The target is a DUF35 domain-containing protein from Eubacteriales.

Target sequence: MDKLYYCVDCRRVFREDICPYCGSTKIKELVVNAPVNILGTKLKGKIMKIGKDEVKVIHVNAETKEKYIKSYSIEKLKKVL

Starting minibinder sequence: GMSLQDILIEVFEIAQPDELSGNDKDRIRYLIRQAVRQGDGRELLEFWEDVIKNASENKKKNYQFIIDVARELQ

Predicted complex (target, then binder):
């Protein structure tokens, strides 16, 4: 229903059937537990839930190692390969 | 029904304040029972056993309650 894809070539995330960032047709479905980076930061996390307008990602605090969940718009995500 | 991801997220959010109300505890029991009924009880327990390892002190009691319920309902 609310599937997301990532581009194998540029690793950006989107809902289109061709990468809107680089034009590649090499796309794969982004699924729960997939590792992602948050663009503009050094944060990494794993997909917890793919929603209609946002994605929930679980992170580990680098200092305390405590886990926390944050929401992001899809354009903030990059797939970690 | 609710997906495992929906259950995990809701229980996580309920558990963030310092103290669980009676209504909070009832909701947590309901959600965990749903996860067990749909075959996700072990995965839910493993998630929470991992989360509690480095939990802040003020949340450990809440997370332990979740683990205790999950073990009880298996």

All structures here are computed rather than measured, so every effect on binding is a prediction.

## Trial 1: Positions 5, 59 and 69

What happens to binding if we change the binder's glutamine 5 to asparagine, lysine 59 to arginine and valine 69 to threonine?

Result: It is predicted to improve greatly, and this variant becomes the current lead. In helix 1, Gln5 rested against target Val32; the shorter Asn5 lies against target Met48 and hydrogen-bonds to its backbone. In helix 4, Arg59 keeps the salt bridge to target Glu66, while position 69 has no lasting contact either way. Binder Ser56 now bonds to Glu66 through backbone. Asn5 plausibly helps, but the mutations come together, so none can claim the credit.

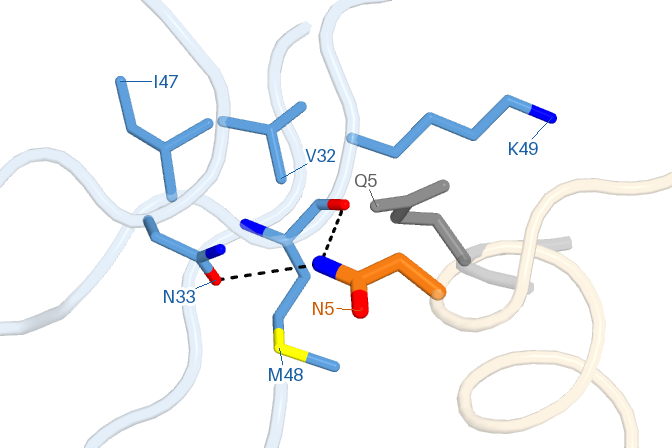
Glutamine 5 (gray) to asparagine (orange), with target residues including Val32, Asn33 and Met48 in blue. Here and below, any dashes link polar atoms that lie close in one sampled model; a bond that most other predictions lack is treated as absent in the text.

## Trial 2: Position 12

Does phenylalanine 12 to isoleucine compromise recognition of the target?

Result: Yes, predicted recognition suffers badly. The helix 1 ring lies against Tyr68 and Ile69 on a target strand, whereas isoleucine reaches only Ile69. Binder Ser56 also loses its hydrogen bond to target Glu66. A smaller, branched side chain probably covers this patch poorly.

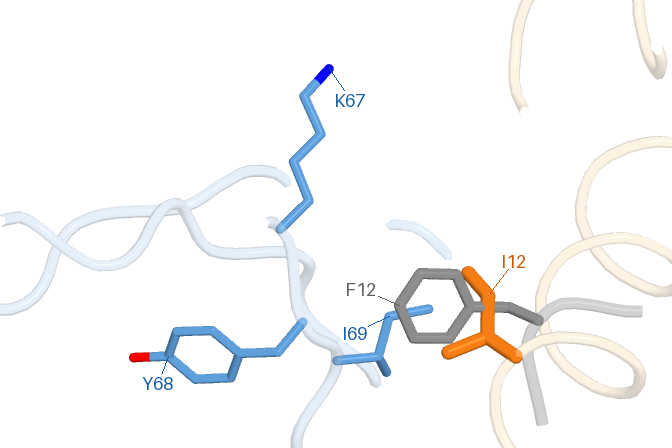
Phenylalanine 12 to isoleucine, beside target Lys67, Tyr68 and Ile69.

## Trial 3: Position 59

Is it worth changing arginine 59 back to lysine?

Result: Not for binding, where little change is expected, so Arg59 stays. Either positive side chain pairs with target Glu66, suggesting that charge matters more than shape here. The binder's Ser56 hydrogen bond disappears at no evident cost.

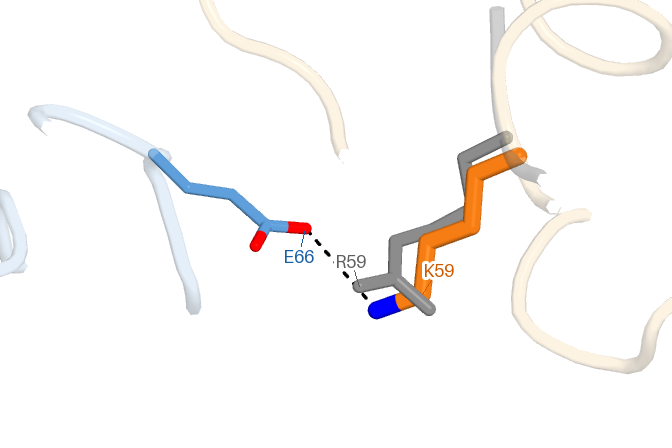
Arginine 59 to lysine, beside target Glu66.

## Trial 4: Positions 8, 47 and 55

Do leucine 8 to isoleucine, phenylalanine 47 to isoleucine and alanine 55 to lysine enhance affinity over the current lead?

Result: No, predicted affinity is greatly diminished. In the current lead, Leu8 in helix 1 and Phe47 in helix 3 both meet target Met48, and Phe47 also meets target Ile58. The binder's loop residue Ala55 grazes target Glu66. The variant cannot be placed reliably on the target; disturbed hydrophobic packing is one possible cause.

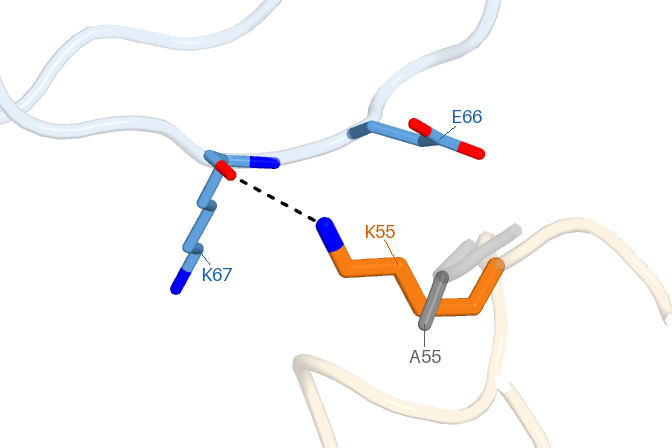
Alanine 55 to lysine, with target Glu66 and Lys67.

## Trial 5: Position 6

What is the verdict on aspartate 6 to glutamate?

Result: Strongly detrimental, by prediction. Asp6, in helix 1, forms a salt bridge with target Lys49. Glutamate keeps the charge and adds just a methylene group, yet no dependable bound arrangement emerges. The contacts do not explain so large an effect.

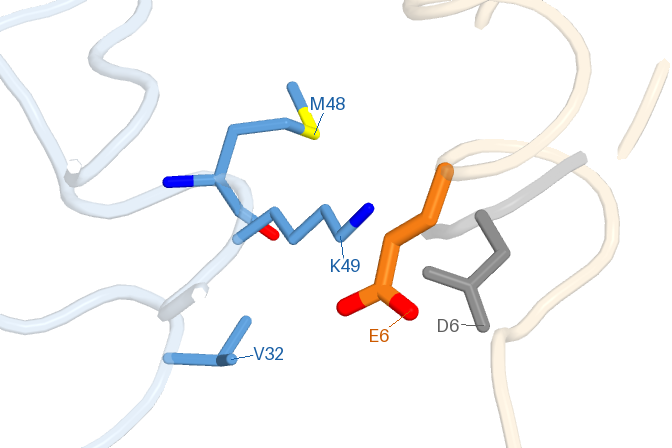
Aspartate 6 to glutamate, with target Val32, Met48 and Lys49.

## Trial 6: Position 8

Is the leucine 8 to methionine variant worse at binding than the current lead?

Result: Yes, it is predicted to be worse. Both side chains sit against target Met48, so the contacts offer no clear reason. Perhaps the more flexible methionine costs more to hold in place.

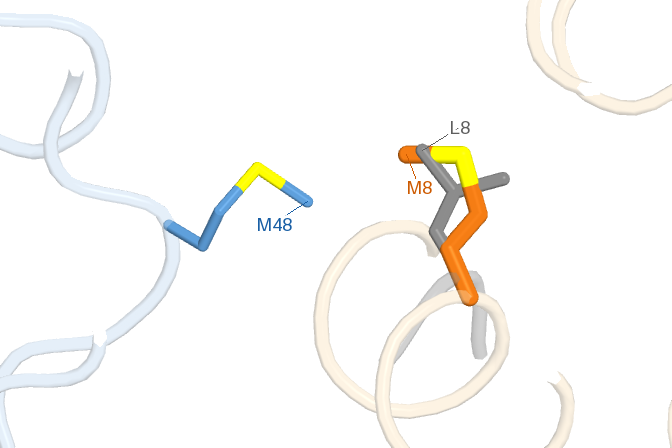
Leucine 8 to methionine, beside target Met48.

## Trial 7: Positions 9, 50 and 55

What happens if we go with isoleucine 9 to tryptophan, aspartate 50 to tyrosine and alanine 55 to tyrosine?

Result: Predicted binding gets much weaker. Ile9, in helix 1, nestles against target Met48, Lys49 and Lys56, while Asp50, in helix 3, forms a salt bridge with target Lys67. Added bulk or the lost charge could be responsible, but the variant's placement is too uncertain to say.

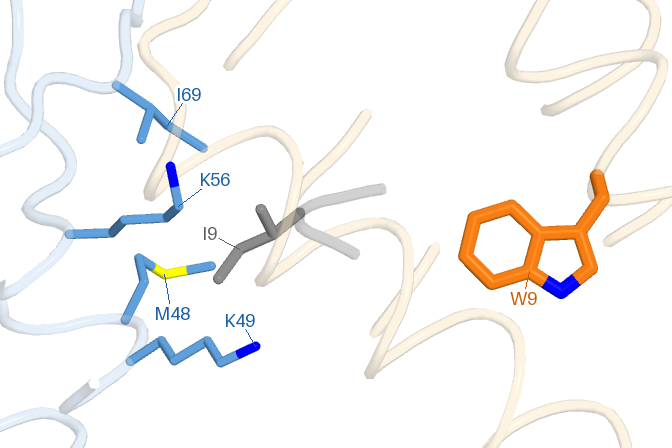
Isoleucine 9 to tryptophan, overlaid on the earlier design's pose, with target Met48, Lys49, Lys56 and Ile69.

## Trial 8: Position 63

Does tyrosine 63 to phenylalanine compromise recognition?

Result: Yes, modelled recognition declines. Tyr63, in helix 4, only brushes target Glu66, and without its hydroxyl it has no persistent target contact. Binder Phe47 also parts from target Met48, and binder Ser56 loses its bond to Glu66. The hydroxyl may help position other parts of the interface.

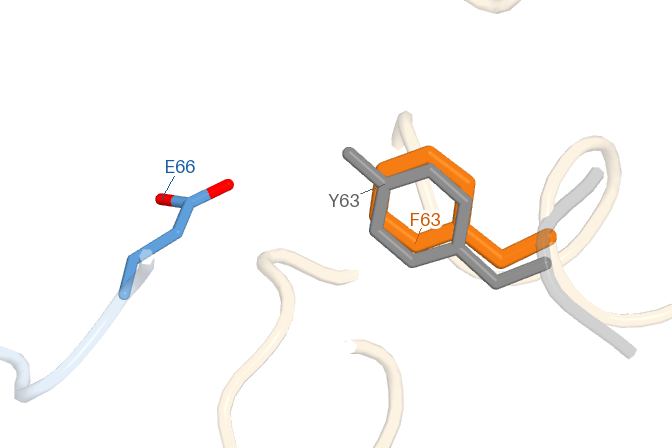
Tyrosine 63 to phenylalanine, with target Glu66.

## Trial 9: Position 55

Suppose we change alanine 55 to threonine. Is it worth it?

Result: Probably not; binding is predicted to fall. Either residue scarcely reaches target Glu66. Binder Val51 gains contact with target Lys67, while binder Ser56 loses its hydrogen bond. That loss is harmless in trial 3, so it is an incomplete explanation; the branched threonine may suit the loop less well.

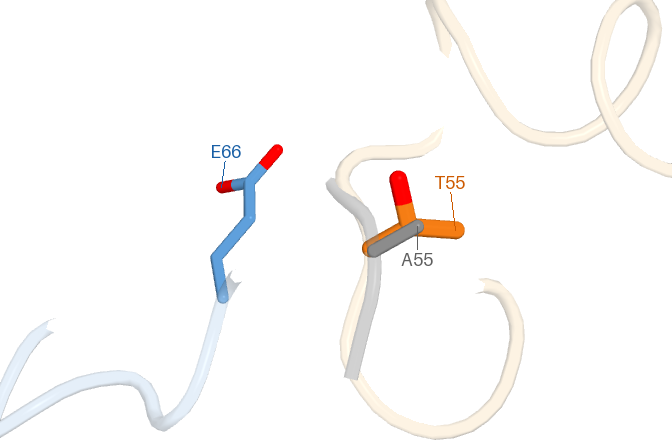
Alanine 55 to threonine, with target Glu66.

## Trial 10: Position 12

Does the phenylalanine 12 to lysine variant show enhanced affinity over the current lead?

Result: No, computed affinity drops sharply. Lys12 still touches target Ile69 and adds a hydrogen bond to the backbone of target Lys67, but contact with target Tyr68 goes, as does the binder's Ser56 bond. A new polar contact apparently cannot replace the ring's broad nonpolar surface.

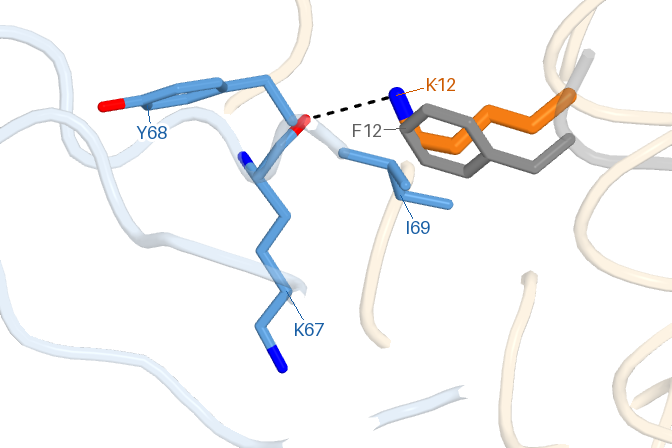
Phenylalanine 12 to lysine, beside target Lys67, Tyr68 and Ile69.

## Trial 11: Positions 13, 55 and 59

What is the verdict on glutamate 13 to asparagine, alanine 55 to tryptophan and arginine 59 to glutamine?

Result: Highly detrimental to predicted binding. In the current lead, Glu13 in helix 1 forms a salt bridge with target Lys56, as Arg59 does with target Glu66. Neutral amides cannot form these, and tryptophan may crowd the loop. The variant yields no trustworthy complex, and the effects cannot be separated.

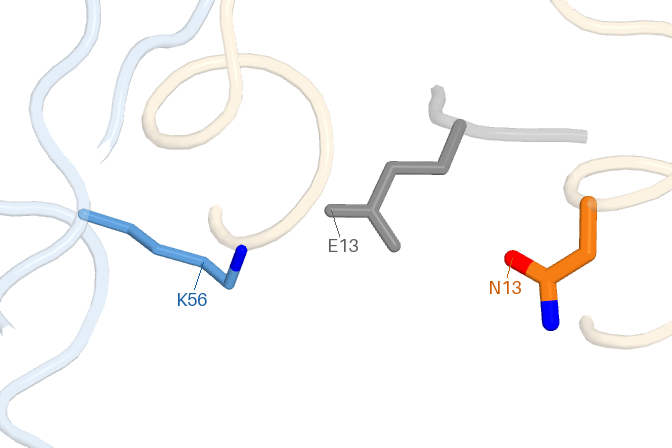
Glutamate 13 to asparagine, overlaid on the earlier design's pose, with target Lys56.

## Trial 12: Position 9

Is the isoleucine 9 to valine variant worse at binding than the current lead?

Result: No, it is predicted to be better, and it becomes the current lead. Valine stays against target Met48 and Lys56 but lets go of Lys49. Binder Glu13 now also leans on Lys56, while binder Asp6 loses its salt bridge to Lys49. Trimming the side chain may let helix 1 settle more comfortably, even at the price of a charge pair.

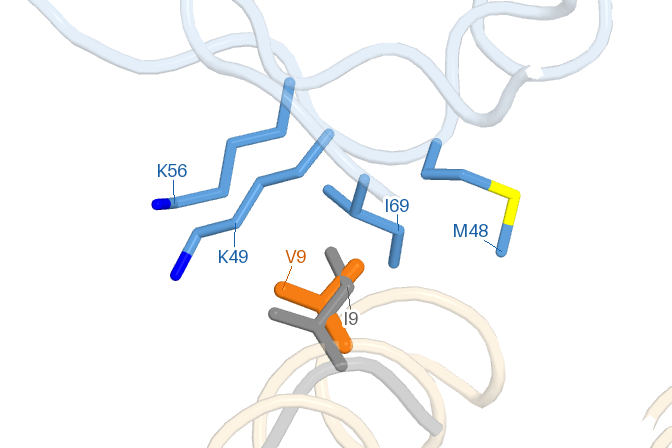
Isoleucine 9 to valine, with target Met48, Lys49, Lys56 and Ile69.

## Trial 13: Position 5

What happens to binding with asparagine 5 to histidine?

Result: It is expected to weaken. In the current lead, Asn5 touches target Met48 and hydrogen-bonds to both its backbone and target Asn33. Histidine keeps the Asn33 bond and the Met48 packing, and adds contact with target Val32, but loses the backbone bond. Binder Glu13 also stops packing against target Lys56. The ring probably cannot match the small amide's geometry.

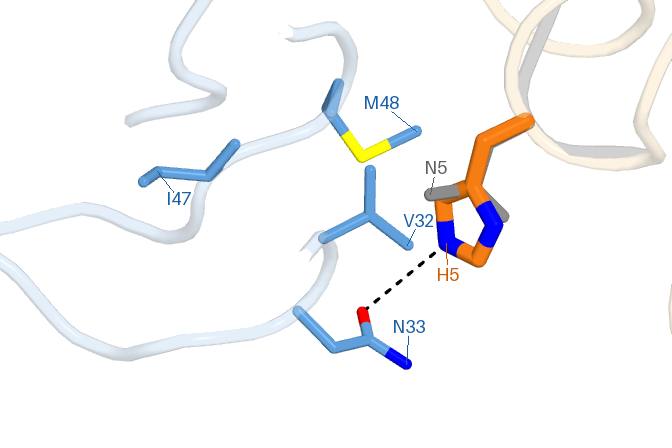
Asparagine 5 to histidine, with target Val32, Asn33, Ile47 and Met48.

## Trial 14: Positions 5, 47 and 50

Do asparagine 5 to serine, phenylalanine 47 to valine and aspartate 50 to tyrosine compromise recognition?

Result: Yes, severely, by prediction. The mutations shorten the partner of target Asn33, shrink the cover over target Met48 and Ile58, and remove the charge facing target Lys67. Any of these could matter, and there is no reliable complex to inspect.

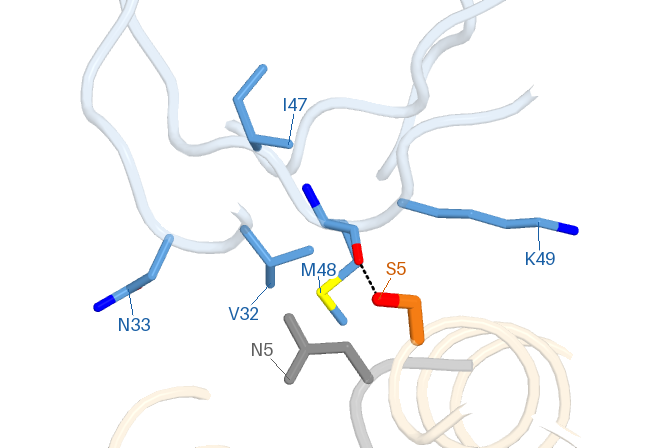
Asparagine 5 to serine, with target Val32, Asn33, Ile47, Met48 and Lys49.

## Trial 15: Position 5

Would asparagine 5 to lysine be worth making?

Result: Probably not; a steep fall in binding is predicted. Lysine bonds to target Asn33 and touches target Val32, but loses both the packing and the backbone bond at target Met48. Binder Glu13 again loses its packing against target Lys56. Leaving Met48 altogether may be why lysine fares worse than histidine.

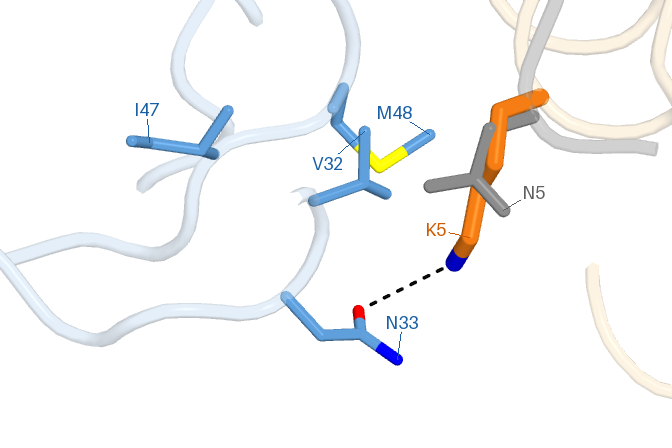
Asparagine 5 to lysine, with target Val32, Asn33, Ile47 and Met48.

## Trial 16: Positions 8, 12 and 47

Do leucine 8 to alanine, phenylalanine 12 to glutamate and phenylalanine 47 to leucine enhance affinity over the current lead?

Result: No, predicted affinity is far lower. The original side chains together cover target Met48, Ile58, Tyr68 and Ile69. Shrinking them and introducing a charge likely erodes this hydrophobic contact, though the way the variant would sit remains unresolved.

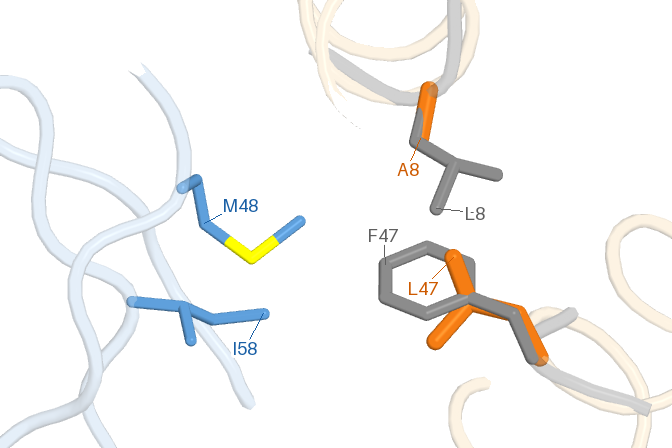
Phenylalanine 47 to leucine and leucine 8 to alanine, overlaid on the earlier design's pose, with target Met48 and Ile58.

## Trial 17: Positions 12, 54 and 69

What is the verdict on phenylalanine 12 to methionine, asparagine 54 to histidine and threonine 69 to valine?

Result: Detrimental, as modelled. Met12 retains contact with target Tyr68 and Ile69, His54 in helix 3 meets target Lys65 as asparagine did, and binder position 69 still makes no stable contact. Binder Val9 now reaches target Ile69, and binder Gln16 bonds to that residue's backbone and touches Tyr68. However, binder Phe47 loses target Met48. That loss may outweigh the gains, but no single mutation can be blamed.

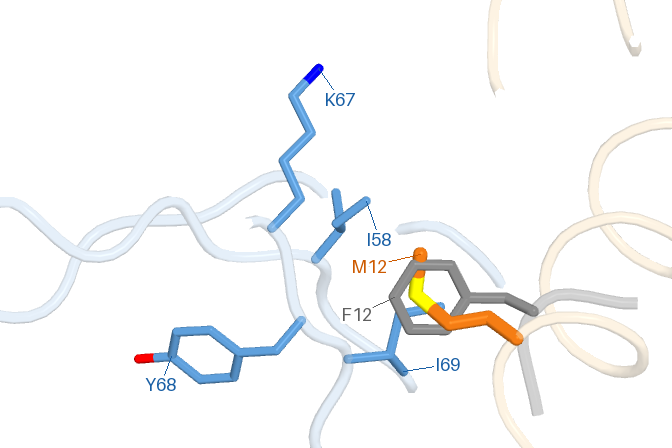
Phenylalanine 12 to methionine, with target Ile58, Lys67, Tyr68 and Ile69.

## What this target wants from a binder

The best design comes from trial 12 and is predicted to bind far better than the start, with a confidently modelled interface. It carries glutamine 5 to asparagine, isoleucine 9 to valine, lysine 59 to arginine and valine 69 to threonine.

Final sequence: GMSLNDILVEVFEIAQPDELSGNDKDRIRYLIRQAVRQGDGRELLEFWEDVIKNASENRKKNYQFIIDTARELQ

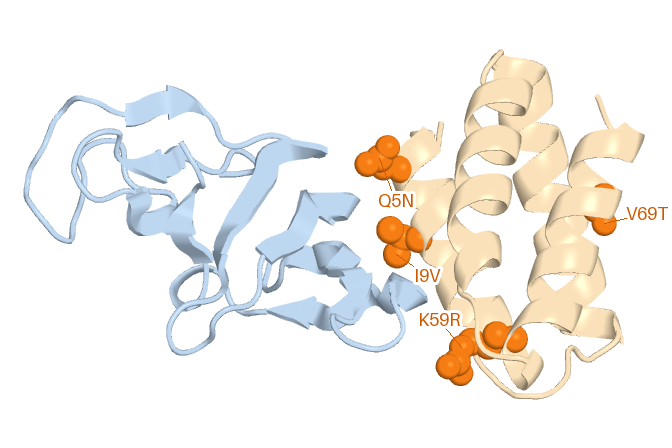
The whole final complex, with the target pale blue, the binder pale orange and side chains that differ from the start as orange spheres.

The predictions favor a closely fitted hydrophobic center against the target's strands: binder Leu8 and a small Val9 on Met48, Phe47 across Met48 and Ile58, and an aromatic Phe12 across Tyr68 and Ile69. At binder position 5 they favor a short amide that bonds to target Asn33 and the Met48 backbone.

Around this center, the favored design pairs opposite charges: binder Glu13 with target Lys56, binder Asp50 with target Lys67, and arginine or lysine at binder position 59 with target Glu66. Binder Asn54 and Ser56 add contacts to target Lys65 and Glu66.

The predictions argue against isoleucine or lysine at binder position 12, histidine or lysine at 5, and methionine at 8. They also favor keeping Asp6, Ala55 and Tyr63, where even modest changes cost predicted binding. Shrinking Phe47, enlarging position 9 and neutralizing the paired charges all look risky, though each is tested only alongside other mutations.